# Fitting a nanobody to an HPt domain

A protein surface that mixes nonpolar and charged groups poses a double problem. A binder must cover the nonpolar groups closely enough to displace water, without stranding the polar ones away from a partner. The target here, an HPt domain-containing protein from Bdellovibrionota, presented such a surface: a mostly helical site where leucines, tyrosines and glycines lay among glutamates, asparagines and basic residues.

Target sequence: MLILIFTRSTPISSLKNIPEELLPLIPGYLENRSKELLELRSLVSSNDLEGIKKIGHKLAGNAGSYGLPELGAIGAKLEESVIMDNINSLLNEYESLLKNYQEDISKL

Starting nanobody (VHH): QVQLQESGGGLVQAGGSLRLSCVASGRISPSSSWVWFRQAPGKERKFVAAIWGTTLIYAESVKGRFTISRDNAKNTVHLQMNSLKPEDTAVYYCHSVDFPDFKEYWGKGTQVTVSS

Predicted starting complex, target first:
Amino acid sequence: MLILIFTRSTPISSLKNIPEELLPLIPGYLENRSKELLELRSLVSSNDLEGIKKIGHKLAGNAGSYGLPELGAIGAKLEESVIMDNINSLLNEYESLLKNYQEDISKL
Amino acid sequence: QVQLQESGGGLVQAGGSLRLSCVASGRISPSSSWVWFRQAPGKERKFVAAIWGTTLIYAESVKGRFTISRDNAKNTVHLQMNSLKPEDTAVYYCHSVDFPDFKEYWGKGTQVTVSS
């Protein structure tokens, strides 16, 4: 017997700022951010600061539009960063945010 | 390499209309999503409208005034903007995600200016 969950209409806090109309697009947006995280780690391995800055700029410019301002803030910090230890810390935060968003999406 | 180009922006008086186009230079799947965003001076980019398959999505501020449409044969998405207000003044950007490989593309933007 399946367990029914009553609270589907209750907003999940990490997704609270997403316009309800955009929710169907969020899984695809997050999948692209997961691919982008892998690209960023590769750019760190090759010391490609310009590549990291370009991805950071794009992320800073669009994540808030999808209702994910914390991810946008990481993008802004990546755009300004020149020290690889700081960049690696930001990528760990990025990974943690993505895991949280993916987990919260799965509860919808 | 697929590229997006917006066109159709310009200067218009309040109450007027404009039709924006976003043209892809190569084939994009019919299942792809297309999103219009806009960015007013000194503000963050905001969602305007999207089309994904047969689903049409509008920001509350533009419902009833703007219409998004798609011409798959021409790899083009349009934004028909009616009853324009000065608050609609912004650079308009299109964004597309081409499924199933999740390649994504941004246009460079087109300026819309609505004078009172």

Numbering runs sequentially along each chain and follows no antibody scheme. All structures and binding changes were computed from models of the interface, and none was measured.

The starting nanobody used both its framework and its complementarity-determining regions (CDRs). Framework residues F37, R45, F47 and W106 met the target's L22, N62, S65 and Y66. CDR2 lay against target E21, P24 and L25, while CDR3 reached Y66 and the stretch from G28 to E36. Each mutant carried one substitution in the best design so far and was compared with that design.

## 1. H95F

The nanobody's H95, in CDR3, packed against target Y66 and formed a hydrogen bond with it. The H95F mutant was predicted to be a weaker binder than the starting design. It could not be placed reliably on the target, so its contacts were unknown. Phenylalanine keeps a flat ring but lacks histidine's hydrogen-bonding nitrogens, and that loss may have been the cause. H95 was retained.

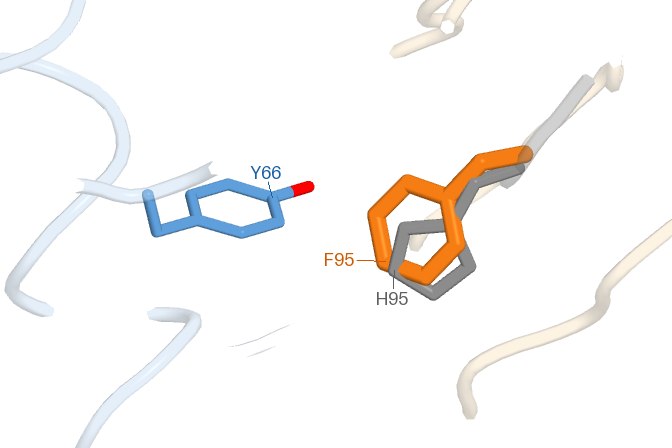
H95F laid onto the earlier design's pose beside target Y66, with the old side chain in gray, the new one in orange and the target in blue. Dashes in these pictures mark polar contacts in a single prediction; the description keeps to bonds found in a majority of the models.

## 2. V97F

V97, also in CDR3, only grazed target N32. For V97F, the predicted outcome was a large gain of affinity. The new ring packed against target G28, Y29 and Y66. Because glycine has no side chain, it leaves room for a ring to lie close against a helix, and the two tyrosines offered aromatic surface alongside. Filling this space probably explained the gain.

The loop's other contacts shifted too. Nanobody F99 now met target G28 and E31, while F102 left G28, and the backbone hydrogen bonds from D101 to target K35 and from F102 to target N32 were lost. V97F was carried forward.

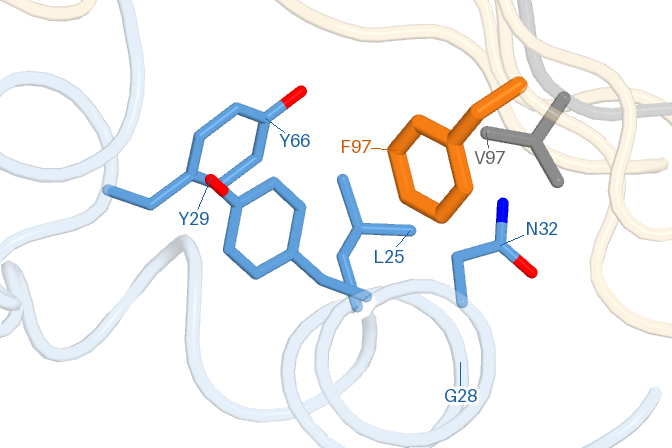
V97F with target L25, G28, Y29, N32 and Y66.

## 3. K103T

K103 in CDR3 made only slight contact with target N32. The predicted effect of K103T was to leave target engagement comparable to that of the best design so far. T103 formed a hydrogen bond to N32 through its backbone. Such a bond may merely replace one to water, and neither side chain appeared to contribute much. The substitution was not kept.

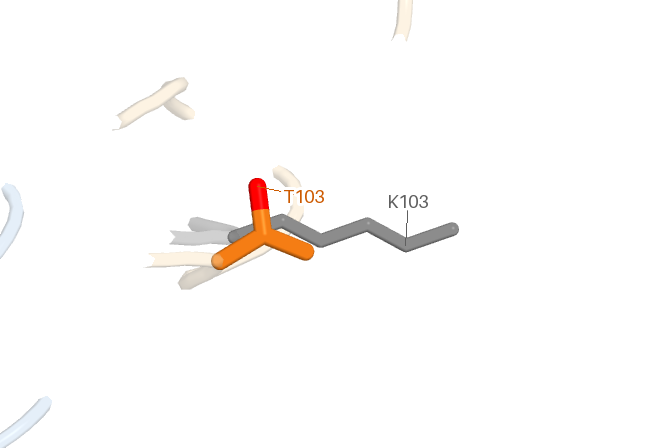
K103T, with no target residue close enough to be drawn.

## 4. S33L

S33 in CDR1 sat at the edge of contact with target L25. S33L made predicted binding much weaker, and modelling gave no dependable arrangement of the complex. Two leucines might seem natural partners, but the space around the serine may have been too tight for the larger residue. S33 stayed.

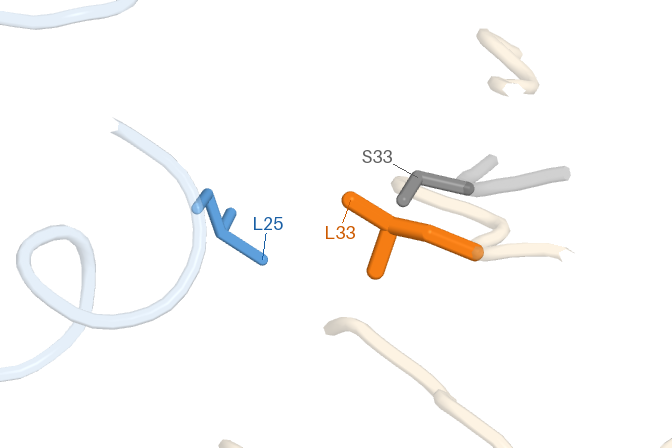
S33L with target L25.

## 5. A59G

A59 in CDR2 brushed target E21. The A59G mutant was predicted to keep about the same affinity. Glycine remained just as marginally in contact with E21, suggesting that the alanine's methyl group did little at the interface. The best design so far was unchanged.

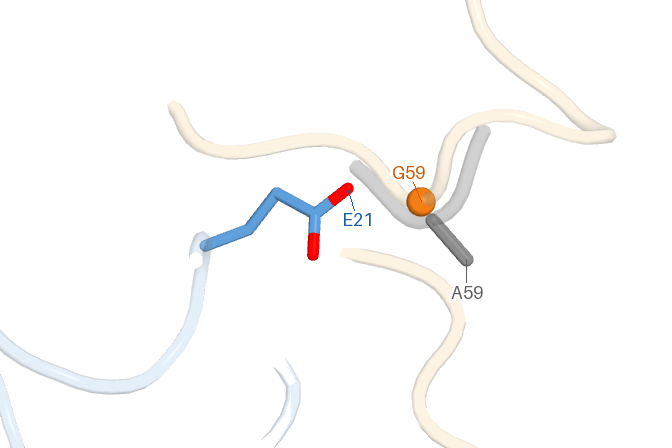
A59G with target E21.

## 6. F99S

Since the V97F substitution, F99 in CDR3 had rested on target G28 and E31. The F99S mutant was predicted to be a stronger binder than the best design so far. Serine preserved both contacts and added a backbone hydrogen bond to target K35. Nanobody F102 moved from target E31 to E36, and E104 was no longer close to the like charge of E36.

A small polar residue plausibly suited this charged edge of the site better than a bulky nonpolar ring, and may have let the loop settle differently. F99S was carried forward, giving V97F+F99S.

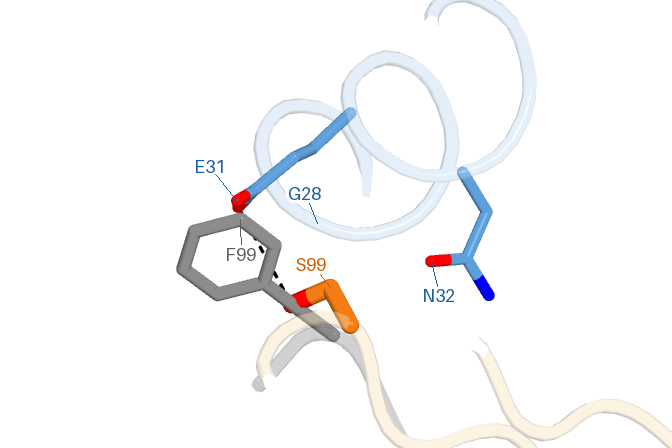
F99S with target G28, E31 and N32.

## 7. E104L

E104 in CDR3 formed a salt bridge with target R33 and a hydrogen bond with N32. For E104L, the predicted outcome was a large loss of affinity, and no trustworthy pose emerged. Leucine is similar in bulk to glutamate but can make neither interaction, so it probably left two polar target groups without their partner. E104 was retained.

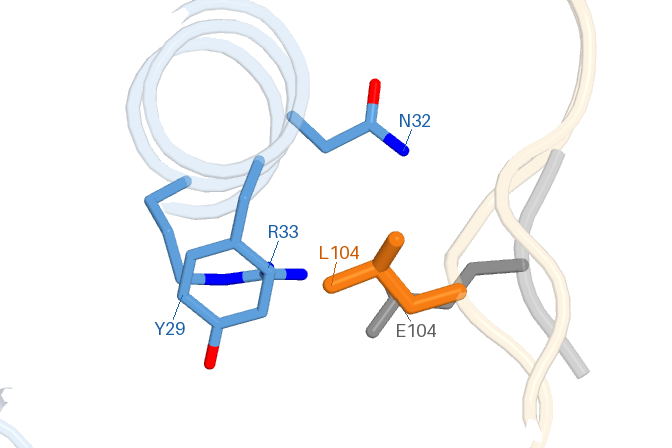
E104L laid onto the earlier design's pose, with target Y29, N32 and R33.

## 8. S33L in the V97F+F99S background

The CDR1 substitution S33L was tried in the updated design, where S33 still lay only just within reach of target L25. Predicted target engagement was greatly reduced.

This time the model showed contacts that suggested why. L33 did pack on L25, while nanobody F47 gained target E21 and F102 regained its backbone bond to target N32. However, F97 and S99 both lost target G28, and S99 also lost E31. The leucine seemed to win its own contact by propping CDR3 away from the helix. It was again discarded.

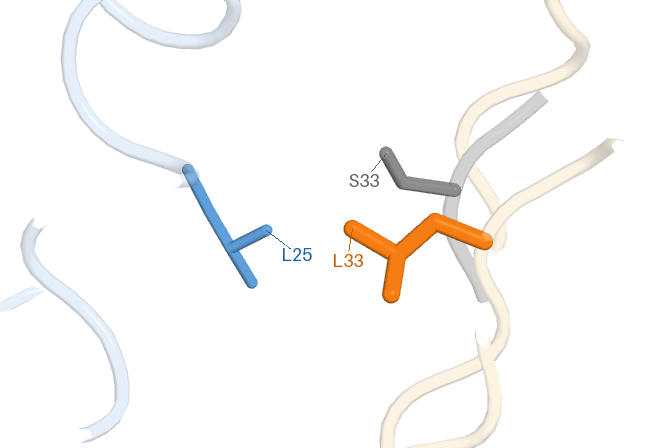
S33L in the V97F+F99S background, with target L25.

## 9. H95P

In the best design so far, H95 of CDR3 packed against target Y29 and Y66 and was still hydrogen-bonded to Y66. H95P made predicted binding much weaker, leaving the nanobody without a well-defined placement. Like phenylalanine, proline could not supply the side-chain hydrogen bond. It also removes the aromatic ring and a backbone NH, which may have disturbed the strand leading into CDR3. H95 stayed.

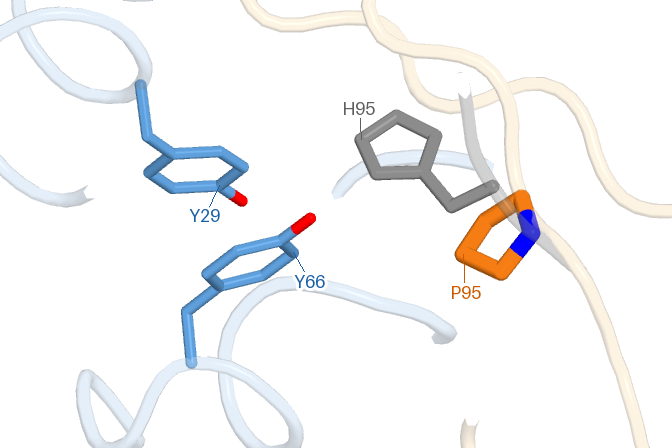
H95P laid onto the earlier design's pose, with target Y29 and Y66.

## 10. V35F

V35 in CDR1 lightly touched target L25 and Y66. The V35F mutant was predicted to lose much of its affinity. No reliable complex was obtained, so contacts could not explain the result, although crowding was a reasonable guess. A light contact does not necessarily mean that there is room for a ring. V35 was retained.

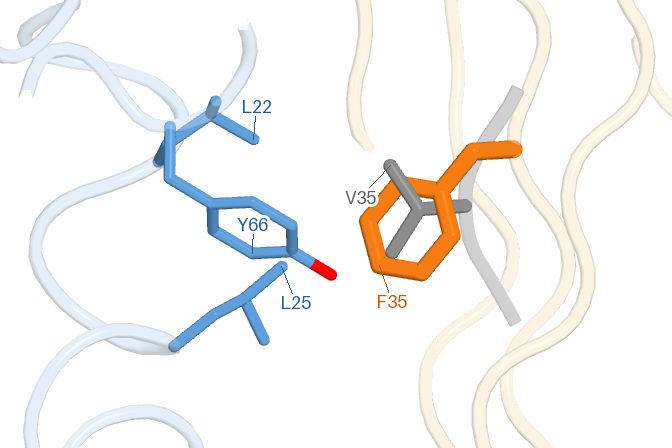
V35F with target L22, L25 and Y66.

## 11. S33T

The CDR1 residue S33, with its faint contact to target L25, was next replaced by threonine. The S33T mutant was no different from the best design so far in predicted binding. T33 packed on L25 without the loss of CDR3 contacts seen with leucine. The position apparently had room for one more methyl group but gained nothing from it. The substitution was not kept.

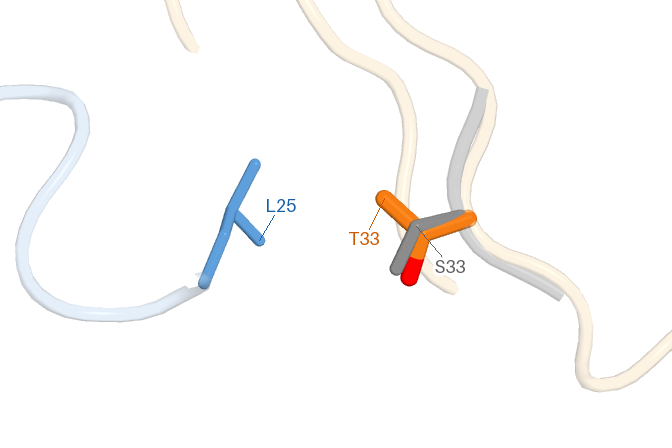
S33T with target L25.

## 12. F97T

F97 in CDR3 lay against target G28, Y29 and Y66. For F97T, the predicted outcome was a large loss of affinity. Threonine, which is shaped much like the original valine, likewise only skimmed target N32. Nanobody S99 lost its contacts with G28, E31 and K35, while F102 returned to G28 and E31 and D101 recovered its bond to K35.

This reversion toward the starting contacts suggested that the phenylalanine both covered the target and organized the loop. F97 stayed.

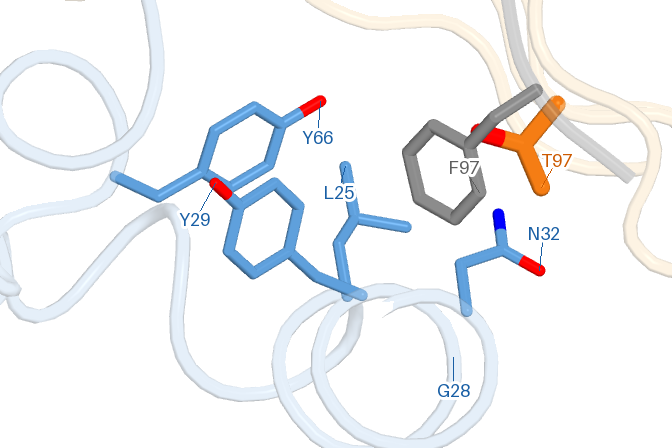
F97T with target L25, G28, Y29, N32 and Y66.

## 13. S99G

S99 in CDR3 packed on target G28 and E31, and its backbone bonded to K35. S99G reduced predicted target engagement relative to the best design so far. Glycine made only glancing contacts with G28, E31 and N32, the K35 bond disappeared, and nanobody W106 lost contact with target Y66.

With phenylalanine and glycine both inferior to serine, the position seemed to need a small side chain, enough to touch the helix and limit the loop's flexibility. S99 was retained.

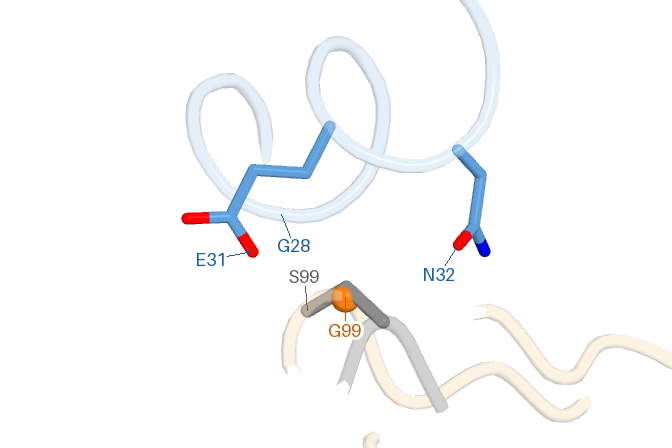
S99G with target G28, E31 and N32.

## 14. I57Y

I57 in CDR2 packed against target E21. I57Y made predicted binding stronger. The tyrosine lay on target P24 and L25 instead. In addition, nanobody S33 now packed on L25, and F47 gained target P19 and E21.

Proline and leucine offer nonpolar surfaces well suited to an aromatic face. The gain probably came from this better match, together with closer seating of the neighboring residues. I57Y was carried forward, giving I57Y+V97F+F99S.

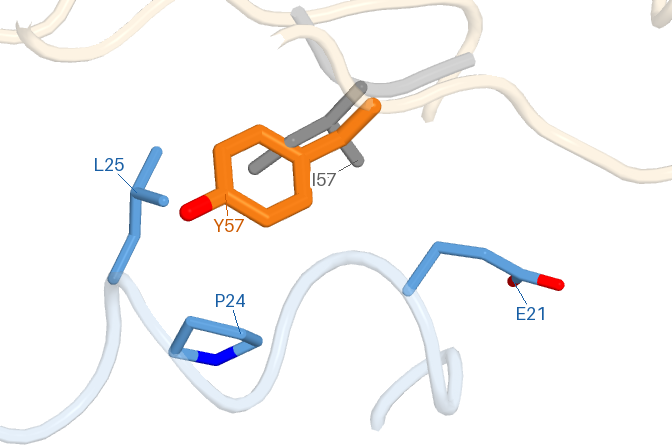
I57Y with target E21, P24 and L25.

## 15. P100Q

P100 in CDR3 accepted a hydrogen bond from target K35 through its backbone. The P100Q mutant was predicted to keep about the same affinity. Glutamine made no persistent target contact. Nanobody S99 also lost its bond to K35 and F102 left target E36, while D98 gained a backbone bond to target N32.

The bonds to K35 therefore seemed replaceable, which cautioned against crediting them alone for the benefit of S99. The substitution was not kept.

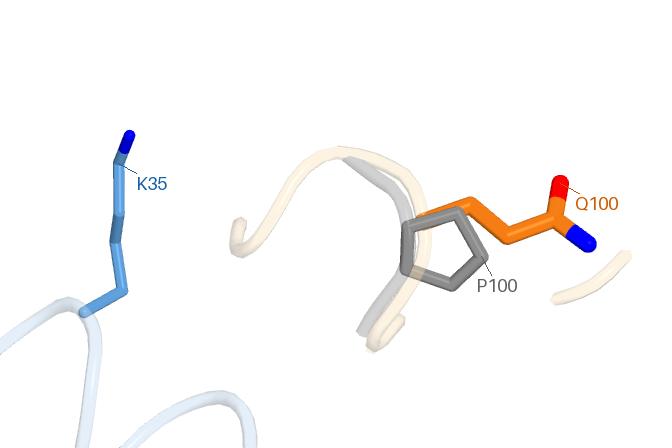
P100Q with target K35.

## 16. F97W

By now F97 in CDR3 contacted target L25 as well as G28, Y29 and Y66. The F97W mutant was predicted to be a much weaker binder than the best design so far. Tryptophan still packed on L25, G28 and Y29, but a hydrogen bond replaced the packing against Y66, and nanobody S33 lost its packing on L25.

These modest changes did not fully explain so large a loss. Most likely valine and threonine underfilled the space, whereas the double ring of tryptophan overfilled it. F97 stayed.

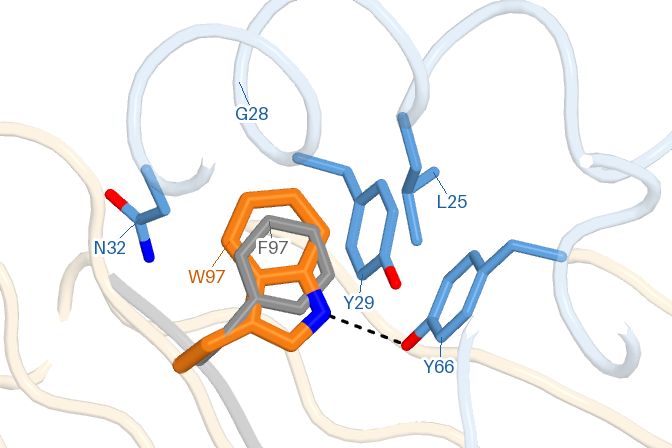
F97W with target L25, G28, Y29, N32 and Y66.

## 17. F102G

F102 in CDR3 rested on target N32, K35 and E36. For F102G, the predicted outcome was essentially no change in affinity. Glycine kept only traces of contact with N32 and K35. The ring had evidently added little, perhaps because covering polar, charged residues costs about as much in lost hydration as it returns in packing. The best design so far was unchanged.

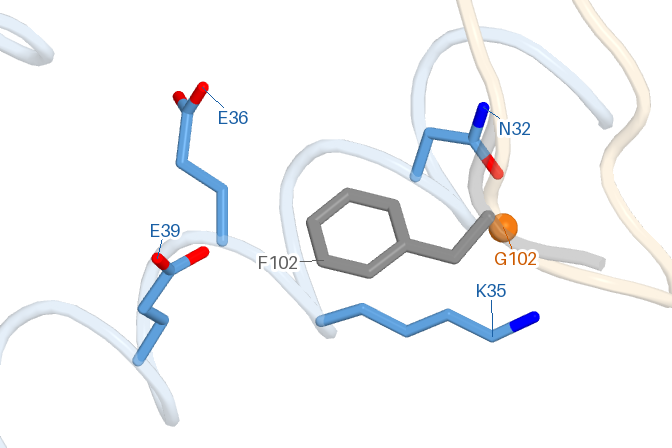
F102G with target N32, K35, E36 and E39.

## 18. F102R

The same phenylalanine, lying on target N32, K35 and E36, was replaced by arginine. Predicted target engagement was reduced. R102 packed on target K35 and E39 and formed a salt bridge with E39, but gave up N32 and E36.

Because glycine had been tolerated, loss of the ring was an unlikely explanation. An exposed salt bridge may have been worth too little to offset immobilizing a long side chain beside the positive K35. F102 was retained.

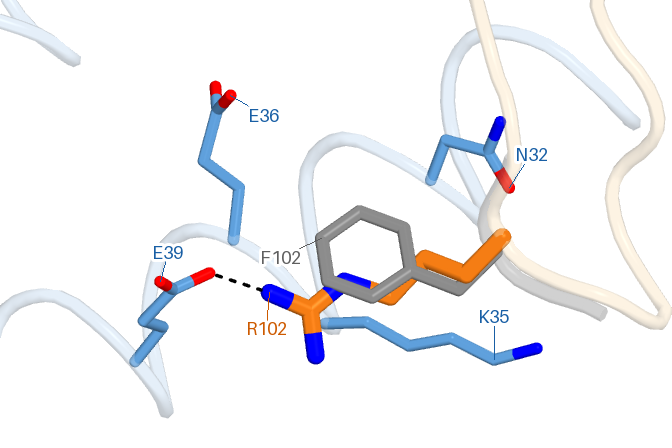
F102R with target N32, K35, E36 and E39.

## The resulting design

The best design overall was I57Y+V97F+F99S. It was predicted to bind far more strongly than the starting nanobody, and its interface was modelled with confidence.

Final sequence: QVQLQESGGGLVQAGGSLRLSCVASGRISPSSSWVWFRQAPGKERKFVAAIWGTTLYYAESVKGRFTISRDNAKNTVHLQMNSLKPEDTAVYYCHSFDSPDFKEYWGKGTQVTVSS

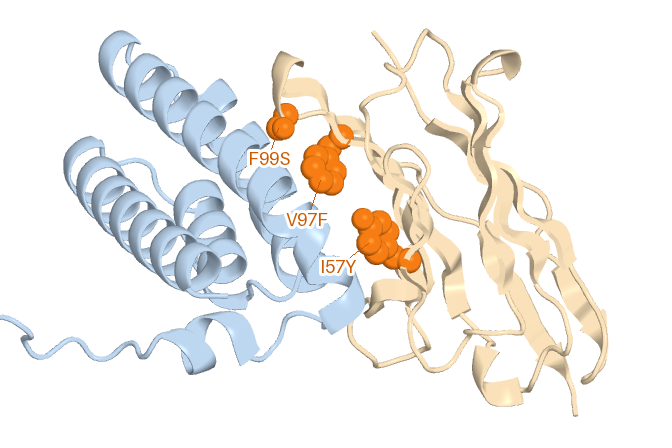
The whole final complex, with the target in pale blue, the nanobody in pale orange and the side chains that differ from the start as orange spheres.

## What this target wants from a binder

The predictions favored well-fitted aromatic rings over the target's nonpolar surface. Phenylalanine at nanobody position 97, lying against target L25, G28, Y29 and Y66, brought the largest predicted gain, and both smaller and larger residues fared much worse. Tyrosine at position 57 extended the coverage across target P24 and L25. Nanobody F37, R45, F47, W52 and W106 also contacted the target, although their importance was not tested.

Among polar residues, the predictions favored histidine at position 95 to partner target Y66, glutamate at 104 to partner target R33, and serine at 99 beside target G28 and E31. Positions 59, 100, 102 and 103 each tolerated a substitution without benefit.

The changes to avoid were nonpolar replacements at 95 and 104, bulky residues at 33 and 35, glycine at 99 and arginine at 102. A new hydrogen bond or salt bridge was not enough by itself: the models favored side chains that fitted the available space and left the neighboring residues seated on the target.